# Side-chain replacements in a minibinder against an Erysipelotrichales phosphoesterase

The binder covers a mixed surface on a phosphoesterase from Erysipelotrichales. One part is helical and rich in aromatic and aliphatic side chains. Beside it lie loops bearing histidines and an arginine. The 69-residue minibinder meets this surface with its second and third helices and the loop between them.

Target sequence: MKYLIVSDPHMENTILQNIISHEQDHVDTMFCLGDTSLKASDPLLAPFRLVVRGNHDYDDHFPYTITYNQILLAHGHTYKVYYGYDMLLKAAKENHCQIVLHGHTHVPTHQIIEGIHFINPGSVMINRGSYGFGTYAILETNPFAIHFYHHTTFEEVKPEILEEGLQTLEEFKKLTSAFEAHKLTR

Starting binder: MKKRRRREIKAVRRRLAELLEKYQDNPDARAFLKFVRKEINKMERTGTFFVWDAYDLIEDAIEVIEDNE

This is the structural model for those sequences.
């Protein structure tokens, strides 16, 4: 199975439409991980089999969490992804998922924790950190493969971007961990 | 052409300055806000500033700070 994975388009509707048009004939299905700020009825979202609710989505028709073929989909904001993956890992185990797809941080990443793949496609709008561009991802599940693509050129980005993404997430985690440690010592 | 972007960057930086002053006695909050400032400055230097992304990052920081108050 081959999946187009997008997240965090933040009203970059032309970029999102161009990604859909370029990839839809080359994938089996498409998922959106939230923060579109669109109504669930918007025609731009019609090609997506599943759309989860992000923290900037105000249409109650979007679910916060979906399980699909041992894949957990969540935007991430309700799982405290800035603190790390503990909550998503627990949810993946409870739902017997081997793959977790999330967004929210605007950082493209791929990590394996206890044999479970955690994938963020990055933001269709623009990634945080030193990237200077947005991304989307294509996931294959048999055999497993994950590739990241530039949001406007559709060219595959080098896997070195994942090292930068991990560093950015570690900076978030250090800052949030200091908060939690300080709060607990009060 | 760039006047709108300069006004937006100014507004975002003013918001960060207000938050840094509000949390002047909270080193953990200030560390996070300084990280956000670093990210916004990087957006400006790389020509990748988008006002919605900048405010979204600030709101994420505020949510973390408030969760730990």
């Amino acid at each position: 199975m081959k999946y187009l994975i997008v997240s965090d388009p933040h009203m970059e509707n032309t970029i999102l439409q161009n990604i859909i048009s370029h990839e839809q004939d080359h994938v089996d299905t498409m998922f959106c991980l939230g923060d579109t700020s669109l109504k669930a009825s918007d025609p731009l979202l019609a090609p997506f089999r599943l759309v989860v609710r992000g923290n900037h989505d105000y249409d109650d028709h979007f679910p916060y969490t979906i399980t699909y073929n041992q894949i957990l989909l969540a935007h991430g904001h309700t799982y405290k992804v800035y603190y790390g993956y503990d909550m998503l890992l627990k949810a993946a185990k409870e739902n017997h998922c081997q793959i977790v797809l999330h967004g929210h941080t605007h950082v493209p990443t791929h990590q394996i924790i206890e044999g479970i793949h955690f994938i963020n496609p990055g933001s269709v709008m623009i990634n945080r950190g030193s990237y200077g561009f947005g991304t989307y991802a294509i996931l294959e599940t048999n055999p497993f493969a994950i590739h990241f693509y530039h949001h406007t050129t559709f060219e595959e980005v080098k896997p070195e971007i994942l090292e930068e993404g991990l560093q950015t997430l570690e900076e978030f985690k250090k800052l949030t961990s200091a908060f939690e440690a300080h709060k607990l010592t009060r | 052409m760039k006047k709108r972007r300069r006004r937006e960057i100014k507004a975002v930086r003013r918001r960060l300055a207000e938050l840094l002053e509000k949390y002047q006695d909270n080193p953990d909050a200030r560390a996070f806000l300084k990280f956000v400032r670093k990210e916004i400055n990087k957006m400006e230097r790389t020509g990748t500033f988008f006002v919605w992304d900048a405010y979204d990052l600030i709101e994420d920081a505020i949510e973390v700070i408030e969760d730990n108050e």

All structures and effects on binding described here come from a predictive model, not from laboratory measurement. Each design is compared with the baseline, the best design up to that point. Replaced residues always belong to the binder, and the residues they touch belong to the target.

## Design 1: L57D+I65V

In helix 3, L57 packs against the target's R128 and F172, and I65 against F179. With L57D+I65V, binding drops sharply, per the model. No reliable pose emerges. A charge beside F172 and a shorter side chain at F179 could each weaken nonpolar packing.

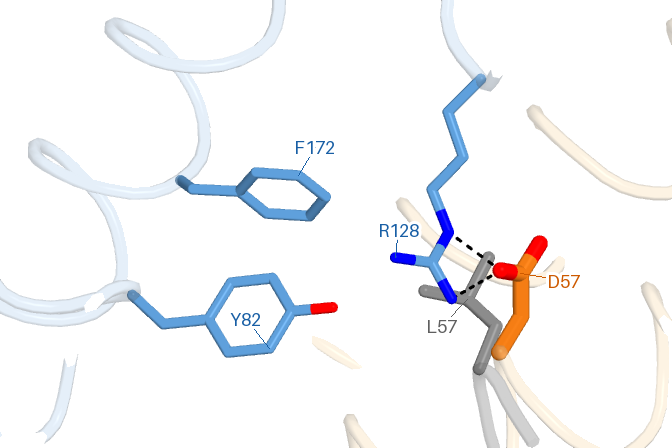
L57D near target Y82, R128 and F172, with the old side chain gray, the new one orange and target residues blue. The close-ups each come from a single predicted structure, whose polar contacts are dashed; the text follows the consensus of the predictions, so the two can differ.

## Design 2: F32V+F50T

F32 in helix 2 rests on F172 and L175, while F50 in the loop rests on M125. After F32V+F50T, predicted affinity is much lower. The model cannot place the binder with confidence. Valine may be too short to cover the patch under F32, though F50T could also contribute.

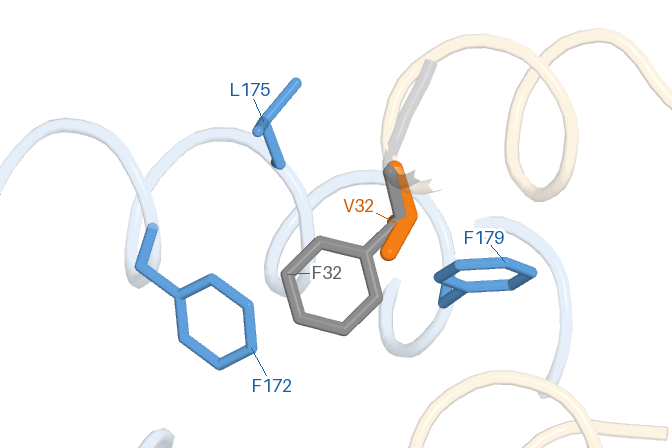
F32V with target F172, L175 and F179.

## Design 3: D28N+D53L

D28 in helix 2 touches F179 and hydrogen-bonds to H182. D53 in helix 3 hydrogen-bonds to H106, forms a salt bridge with R128 and packs on M125 and I126. Per the model, D28N+D53L probably impairs recognition of the target. N28 bonds to the A178 backbone instead of H182. L53 keeps the packing but loses both polar links, a plausible cost. The binder's D67 and N68 also let go of target K183.

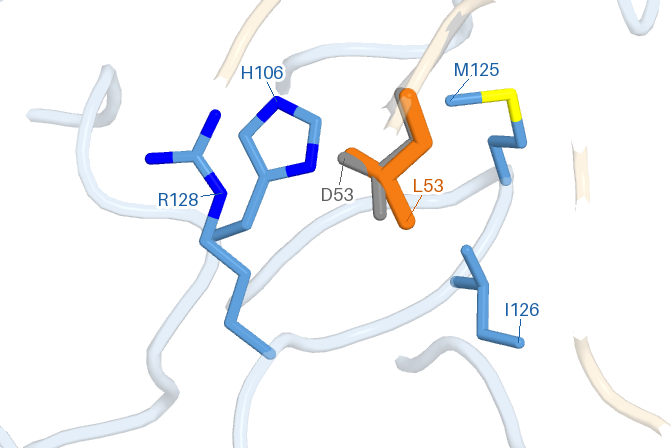
D53L among target H106, M125, I126 and R128.

## Design 4: A29W+I65W

A29 in helix 2 only grazes F179, which I65 packs against. The predicted outcome of A29W+I65W is a large loss of binding. The pose becomes uncertain, perhaps because two bulky rings crowd the same target residue.

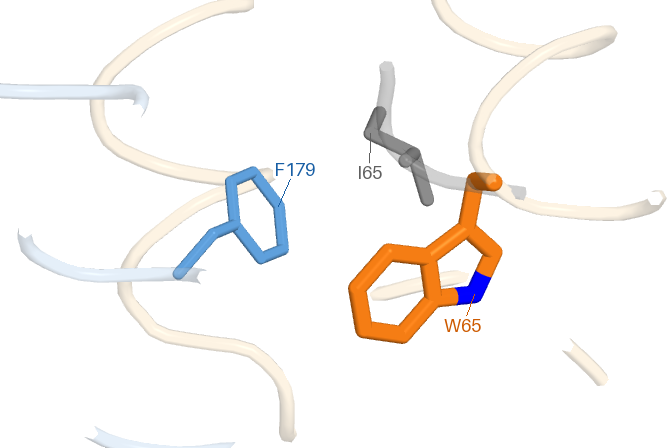
I65W beside target F179, overlaid on the earlier design's pose.

## Design 5: A29L+L57D

A29 sits at the edge of F179, and L57 lies against R128 and F172. With A29L+L57D, modelled binding falls steeply. There is no dependable pose to inspect. Design 1 shares L57D, which casts suspicion on the aspartate without isolating it.

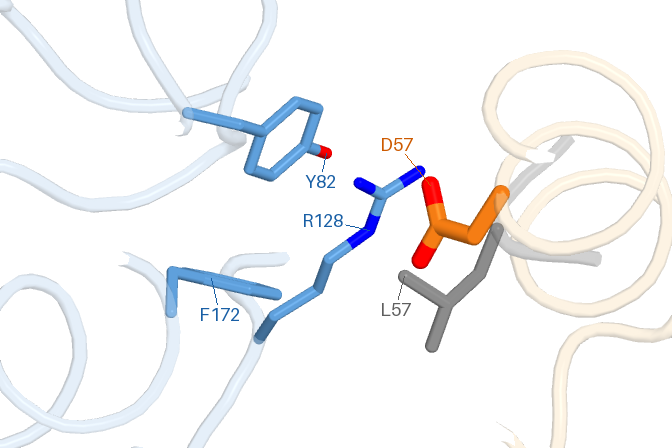
L57D with target Y82, R128 and F172, overlaid on the earlier design's pose.

## Design 6: K2S+E39Q

K2, near the N terminus, has no steady target contact, and E39 in helix 2 brushes G129. After K2S+E39Q, predicted affinity is higher, and this design becomes the baseline. S2 likewise makes no steady contact and Q39 still only brushes G129, so the contacts do not explain the gain.

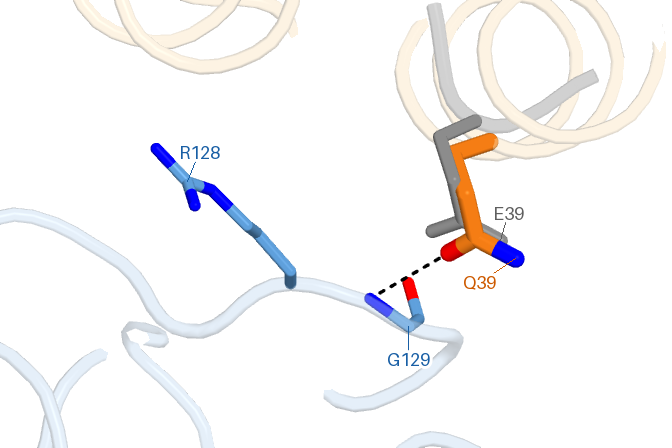
E39Q near target R128 and G129.

## Design 7: L57K+E59L

L57 packs on R128 and F172, while E59, also in helix 3, lightly touches H56. Per the model, L57K+E59L probably impairs recognition severely. No confident placement results. Lysine would put a positive charge beside R128, but since aspartate also fares badly, losing the nonpolar leucine may be the common problem.

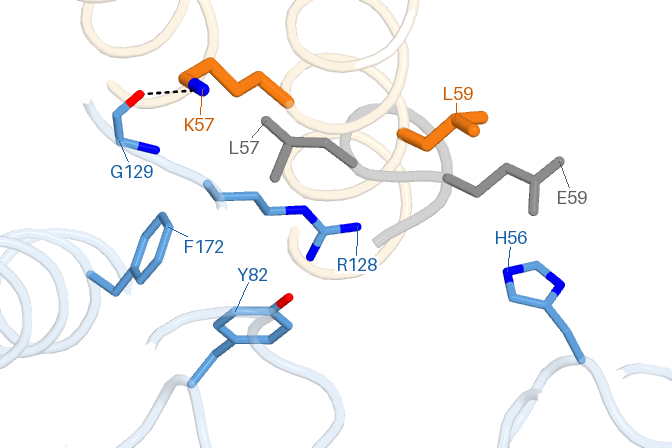
L57K+E59L with target H56, Y82, R128 and F172.

## Design 8: Q39D+D53F

Q39 grazes G129, and D53 makes polar links to H106 and R128. The computed outcome of Q39D+D53F is a loss of binding. D39 just reaches R128. F53 packs on H106, M125 and I126, but its position's polar links vanish, as does the salt bridge from binder D56 to R128. Nonpolar packing seems a poor substitute for pairing with this arginine.

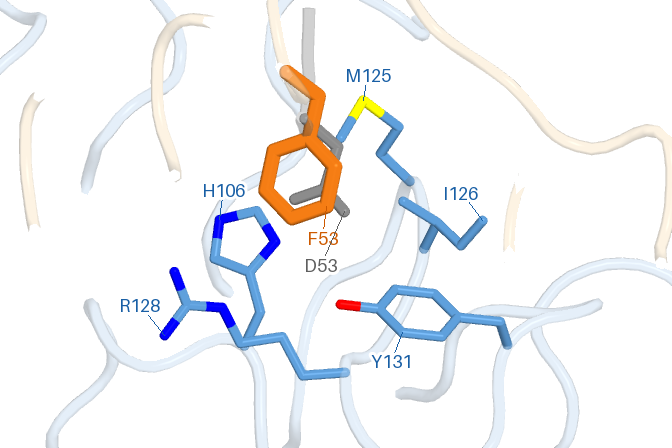
D53F among target H106, M125, I126, R128 and Y131.

## Design 9: D28Y+D67R

D28 hydrogen-bonds to H182, and D67, late in helix 3, has a backbone hydrogen bond with K183. With D28Y+D67R, binding drops, per the model. R67 keeps the backbone bond, while Y28 packs on A178, F179 and H182 without hydrogen bonding. New contacts appear elsewhere, but binder D56 loses its salt bridge to R128 and binder D60 its hydrogen bond to Y82. These polar losses may outweigh the additions.

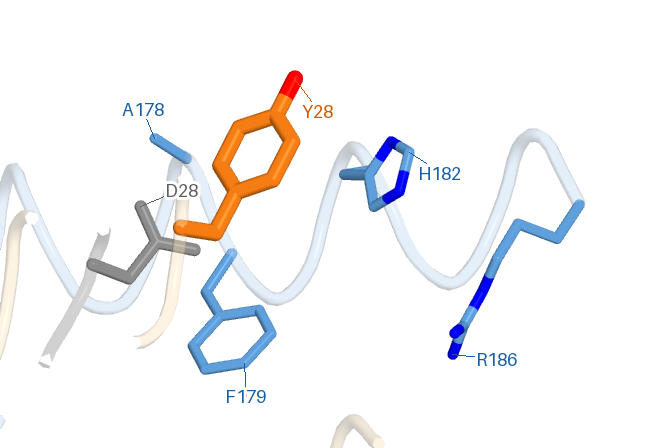
D28Y with target A178, F179, H182 and R186.

## Design 10: F32L+N68Q

F32 spans F172, L175 and T176. N68, at the end of helix 3, hydrogen-bonds to Y83 and packs on F179. After F32L+N68Q, expected affinity is lower. L32 touches L175 and F179 but misses F172 and T176, and Q68 merely skims K183 and R186. Either the reduced aromatic packing or the lost hydrogen bond could be responsible.

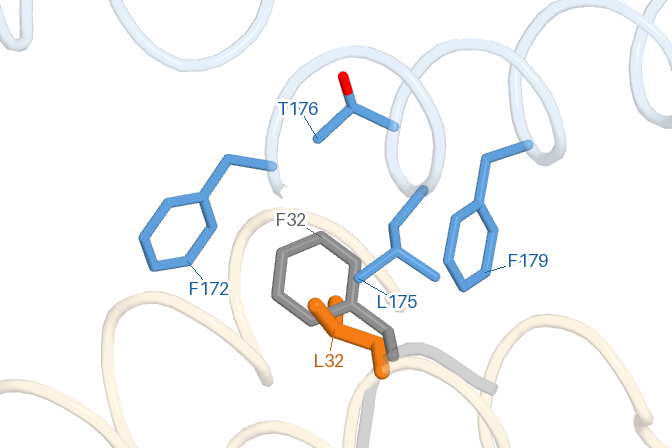
F32L with target F172, L175, T176 and F179.

## Design 11: A29E+F32I

A29 is in marginal contact with F179, and F32 covers the neighboring helical patch. Per the model, A29E+F32I probably does heavy damage to recognition. The binder has no well-defined pose. Adding a charge and removing a ring may both be unsuitable on so nonpolar a surface.

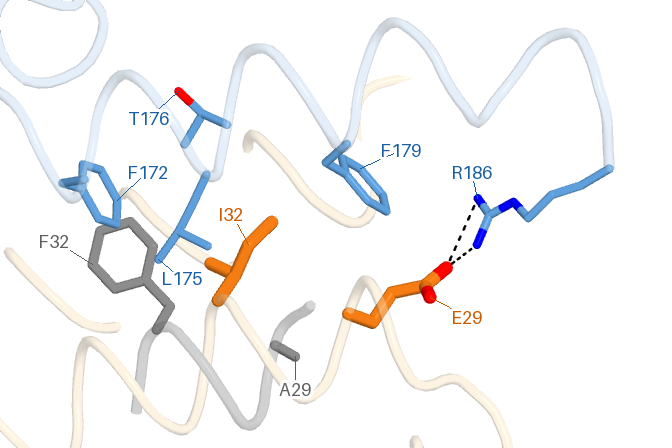
A29E+F32I with target F172, L175, T176, F179 and R186.

## Design 12: D60N+I65G

D60 in helix 3 hydrogen-bonds to Y82 and forms a salt bridge with R128, while I65 packs on F179. The modelled outcome of D60N+I65G is a major loss of binding. The placement is unreliable. Asparagine cannot form the salt bridge, and glycine both removes packing and tends to destabilize helices, so either could be at fault.

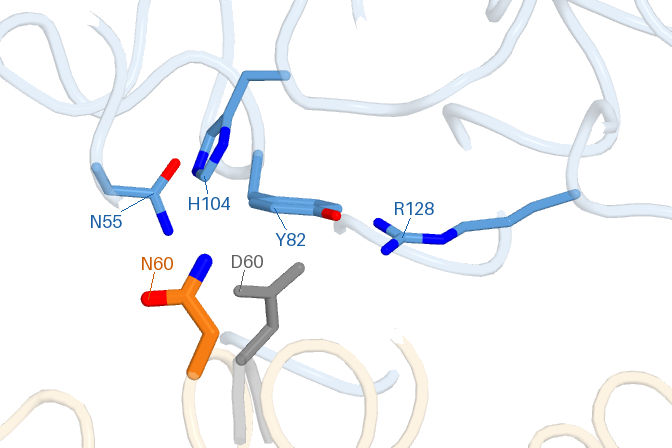
D60N with target N55, Y82, H104 and R128.

## Design 13: F50V+W52I

F50 packs on M125, and W52 in helix 3 has no persistent target contact. With F50V+W52I, binding rises, per the model, and both replacements join the baseline. V50 now packs on I126, and I52 takes over M125. The smaller branched side chains may fit this loop better, though their effects cannot be separated.

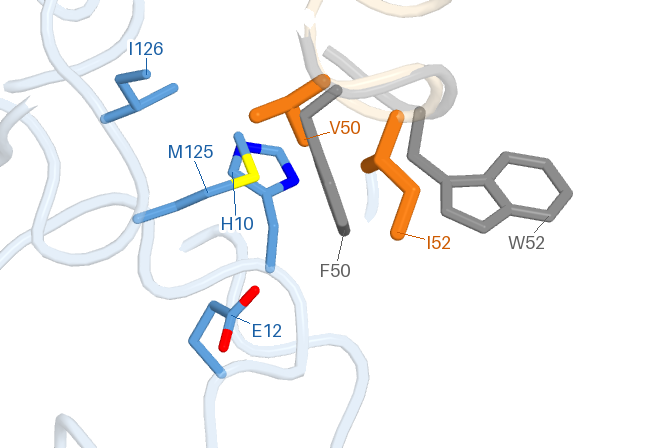
F50V+W52I with target H10, E12, M125 and I126.

## Design 14: R13K+A29I

R13 in helix 1 makes no steady target contact, and A29 packs on F179 in the current baseline. After R13K+A29I, predicted affinity is higher, making this the new baseline. K13 also lacks a steady contact, and I29 packs on F179, plausibly covering more of the ring. Binder F35 gains T168, and binder V64 moves from F179 toward Y82 and the Y83 region. Binder I52 and L57 lose M125 and F172, respectively. The gain may reflect this resettling as much as the isoleucine itself.

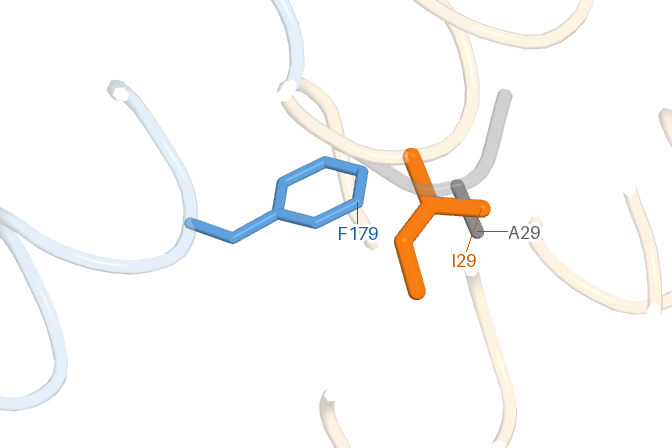
A29I beside target F179.

## Design 15: F32W+V64I

F32 now contacts F172, L175, T176 and F179. V64 in helix 3 packs on Y82 and Y83 and has a backbone hydrogen bond with Y83. Per the model, F32W+V64I probably impairs recognition greatly. W32 trades T176 for Y82, while I64 leaves Y83 for T176 and F179. Binder F35, E59 and D67 lose contacts too, suggesting that the extra bulk shifts both helices.

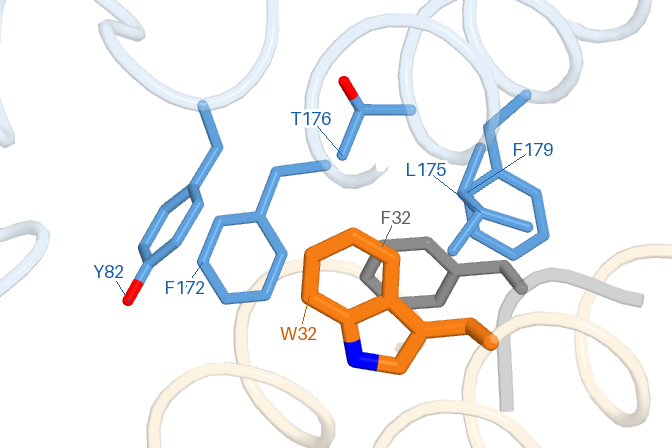
F32W with target Y82, F172, L175, T176 and F179.

## Design 16: F35R+T48Y

F35 in helix 2 lies on T168, E171, F172 and L175. T48 in the loop hydrogen-bonds to the G129 backbone and packs on G132. The predicted outcome of F35R+T48Y is a steep loss of binding. No trustworthy pose remains. Arginine may suit the nonpolar contacts poorly, and tyrosine may be too large so near the target backbone.

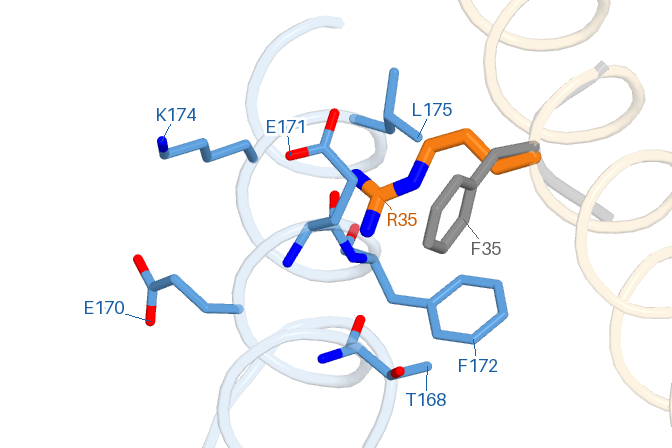
F35R with target T168, E171, F172 and L175, overlaid on the earlier design's pose.

## Design 17: D28N+D53E

D28 bonds to H182, and D53 links H106 and R128 while packing on M125 and I126. With D28N+D53E, modelled binding declines. N28 again trades H182 for the A178 backbone. E53 keeps both polar links but gives up M125, which binder I52 picks up. Since the charge at 53 survives, the cost may lie in the longer side chain or the lost H182 bond.

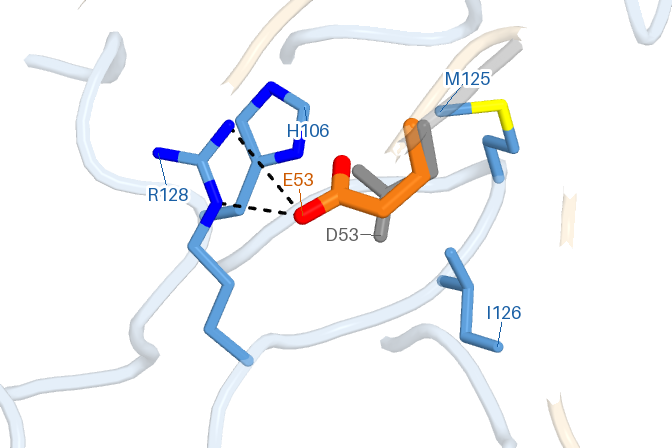
D53E with target H106, M125, I126 and R128.

## Design 18: D28E+F35V

D28 packs on A178 and F179 and bonds to H182, while F35 stretches from T168 to L175. After D28E+F35V, computed affinity is far lower. E28 touches F179 and H182 without the hydrogen bond, and V35 no longer reaches T168. Binder F32 also loses T176. A new salt bridge from binder K38 to E171 apparently does not make up for the thinner packing and missing bond.

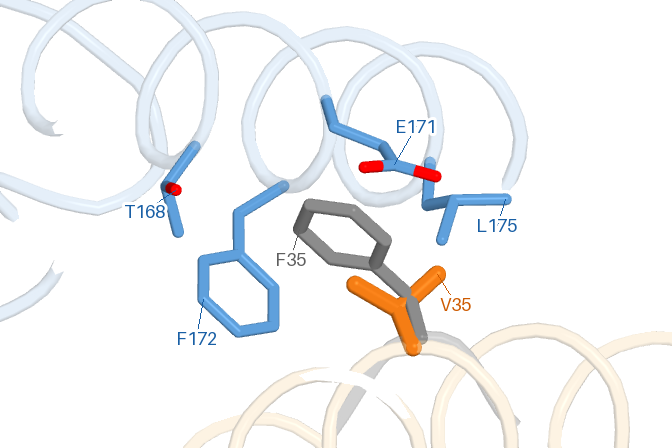
F35V with target T168, E171, F172 and L175.

## What the target wants from a binder

The best design overall is design 14, which carries K2S+R13K+A29I+E39Q+F50V+W52I. It is predicted to bind far better than the start, with a confidently modelled interface.

Final binder: MSKRRRREIKAVKRRLAELLEKYQDNPDIRAFLKFVRKQINKMERTGTFVVIDAYDLIEDAIEVIEDNE

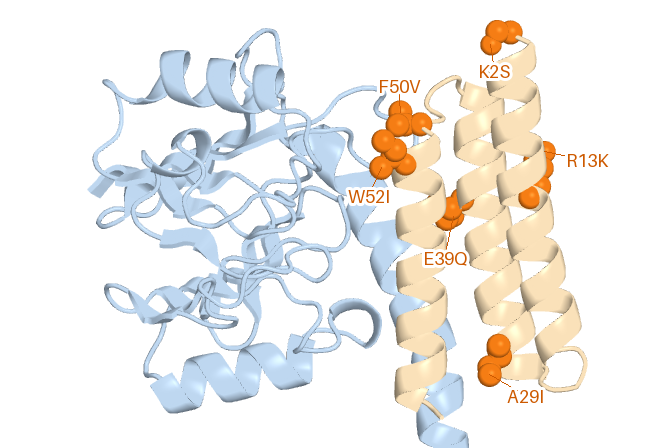
The whole final complex, with the target pale blue, the binder pale orange and side chains that differ from the start as orange spheres.

Replacements come in pairs throughout, so preferences at single positions are inferences. On the target's helical patch around F172, L175 and F179, the predictions favor phenylalanines at binder positions 32 and 35, with isoleucine at 29. Binder V64 suits target Y82 and Y83, and at the rim D28 supplies a hydrogen bond to H182.

In the target's loops, the predictions favor acidic partners for R128. Binder D53, D56 and D60 form salt bridges with it and hydrogen-bond to target H106, H56 and Y82, with binder L57 packed against the arginine. Compact side chains are favored nearby: binder T48 against G129 and G132, and V50 against I126, accompanied by I52.

The predictions argue against shrinking or enlarging F32, replacing F35 or D28, placing a charge at 57, and removing the acid at 53 or 60. Every design that alters I65 also fares much worse, although its F179 contact is absent from the final interface.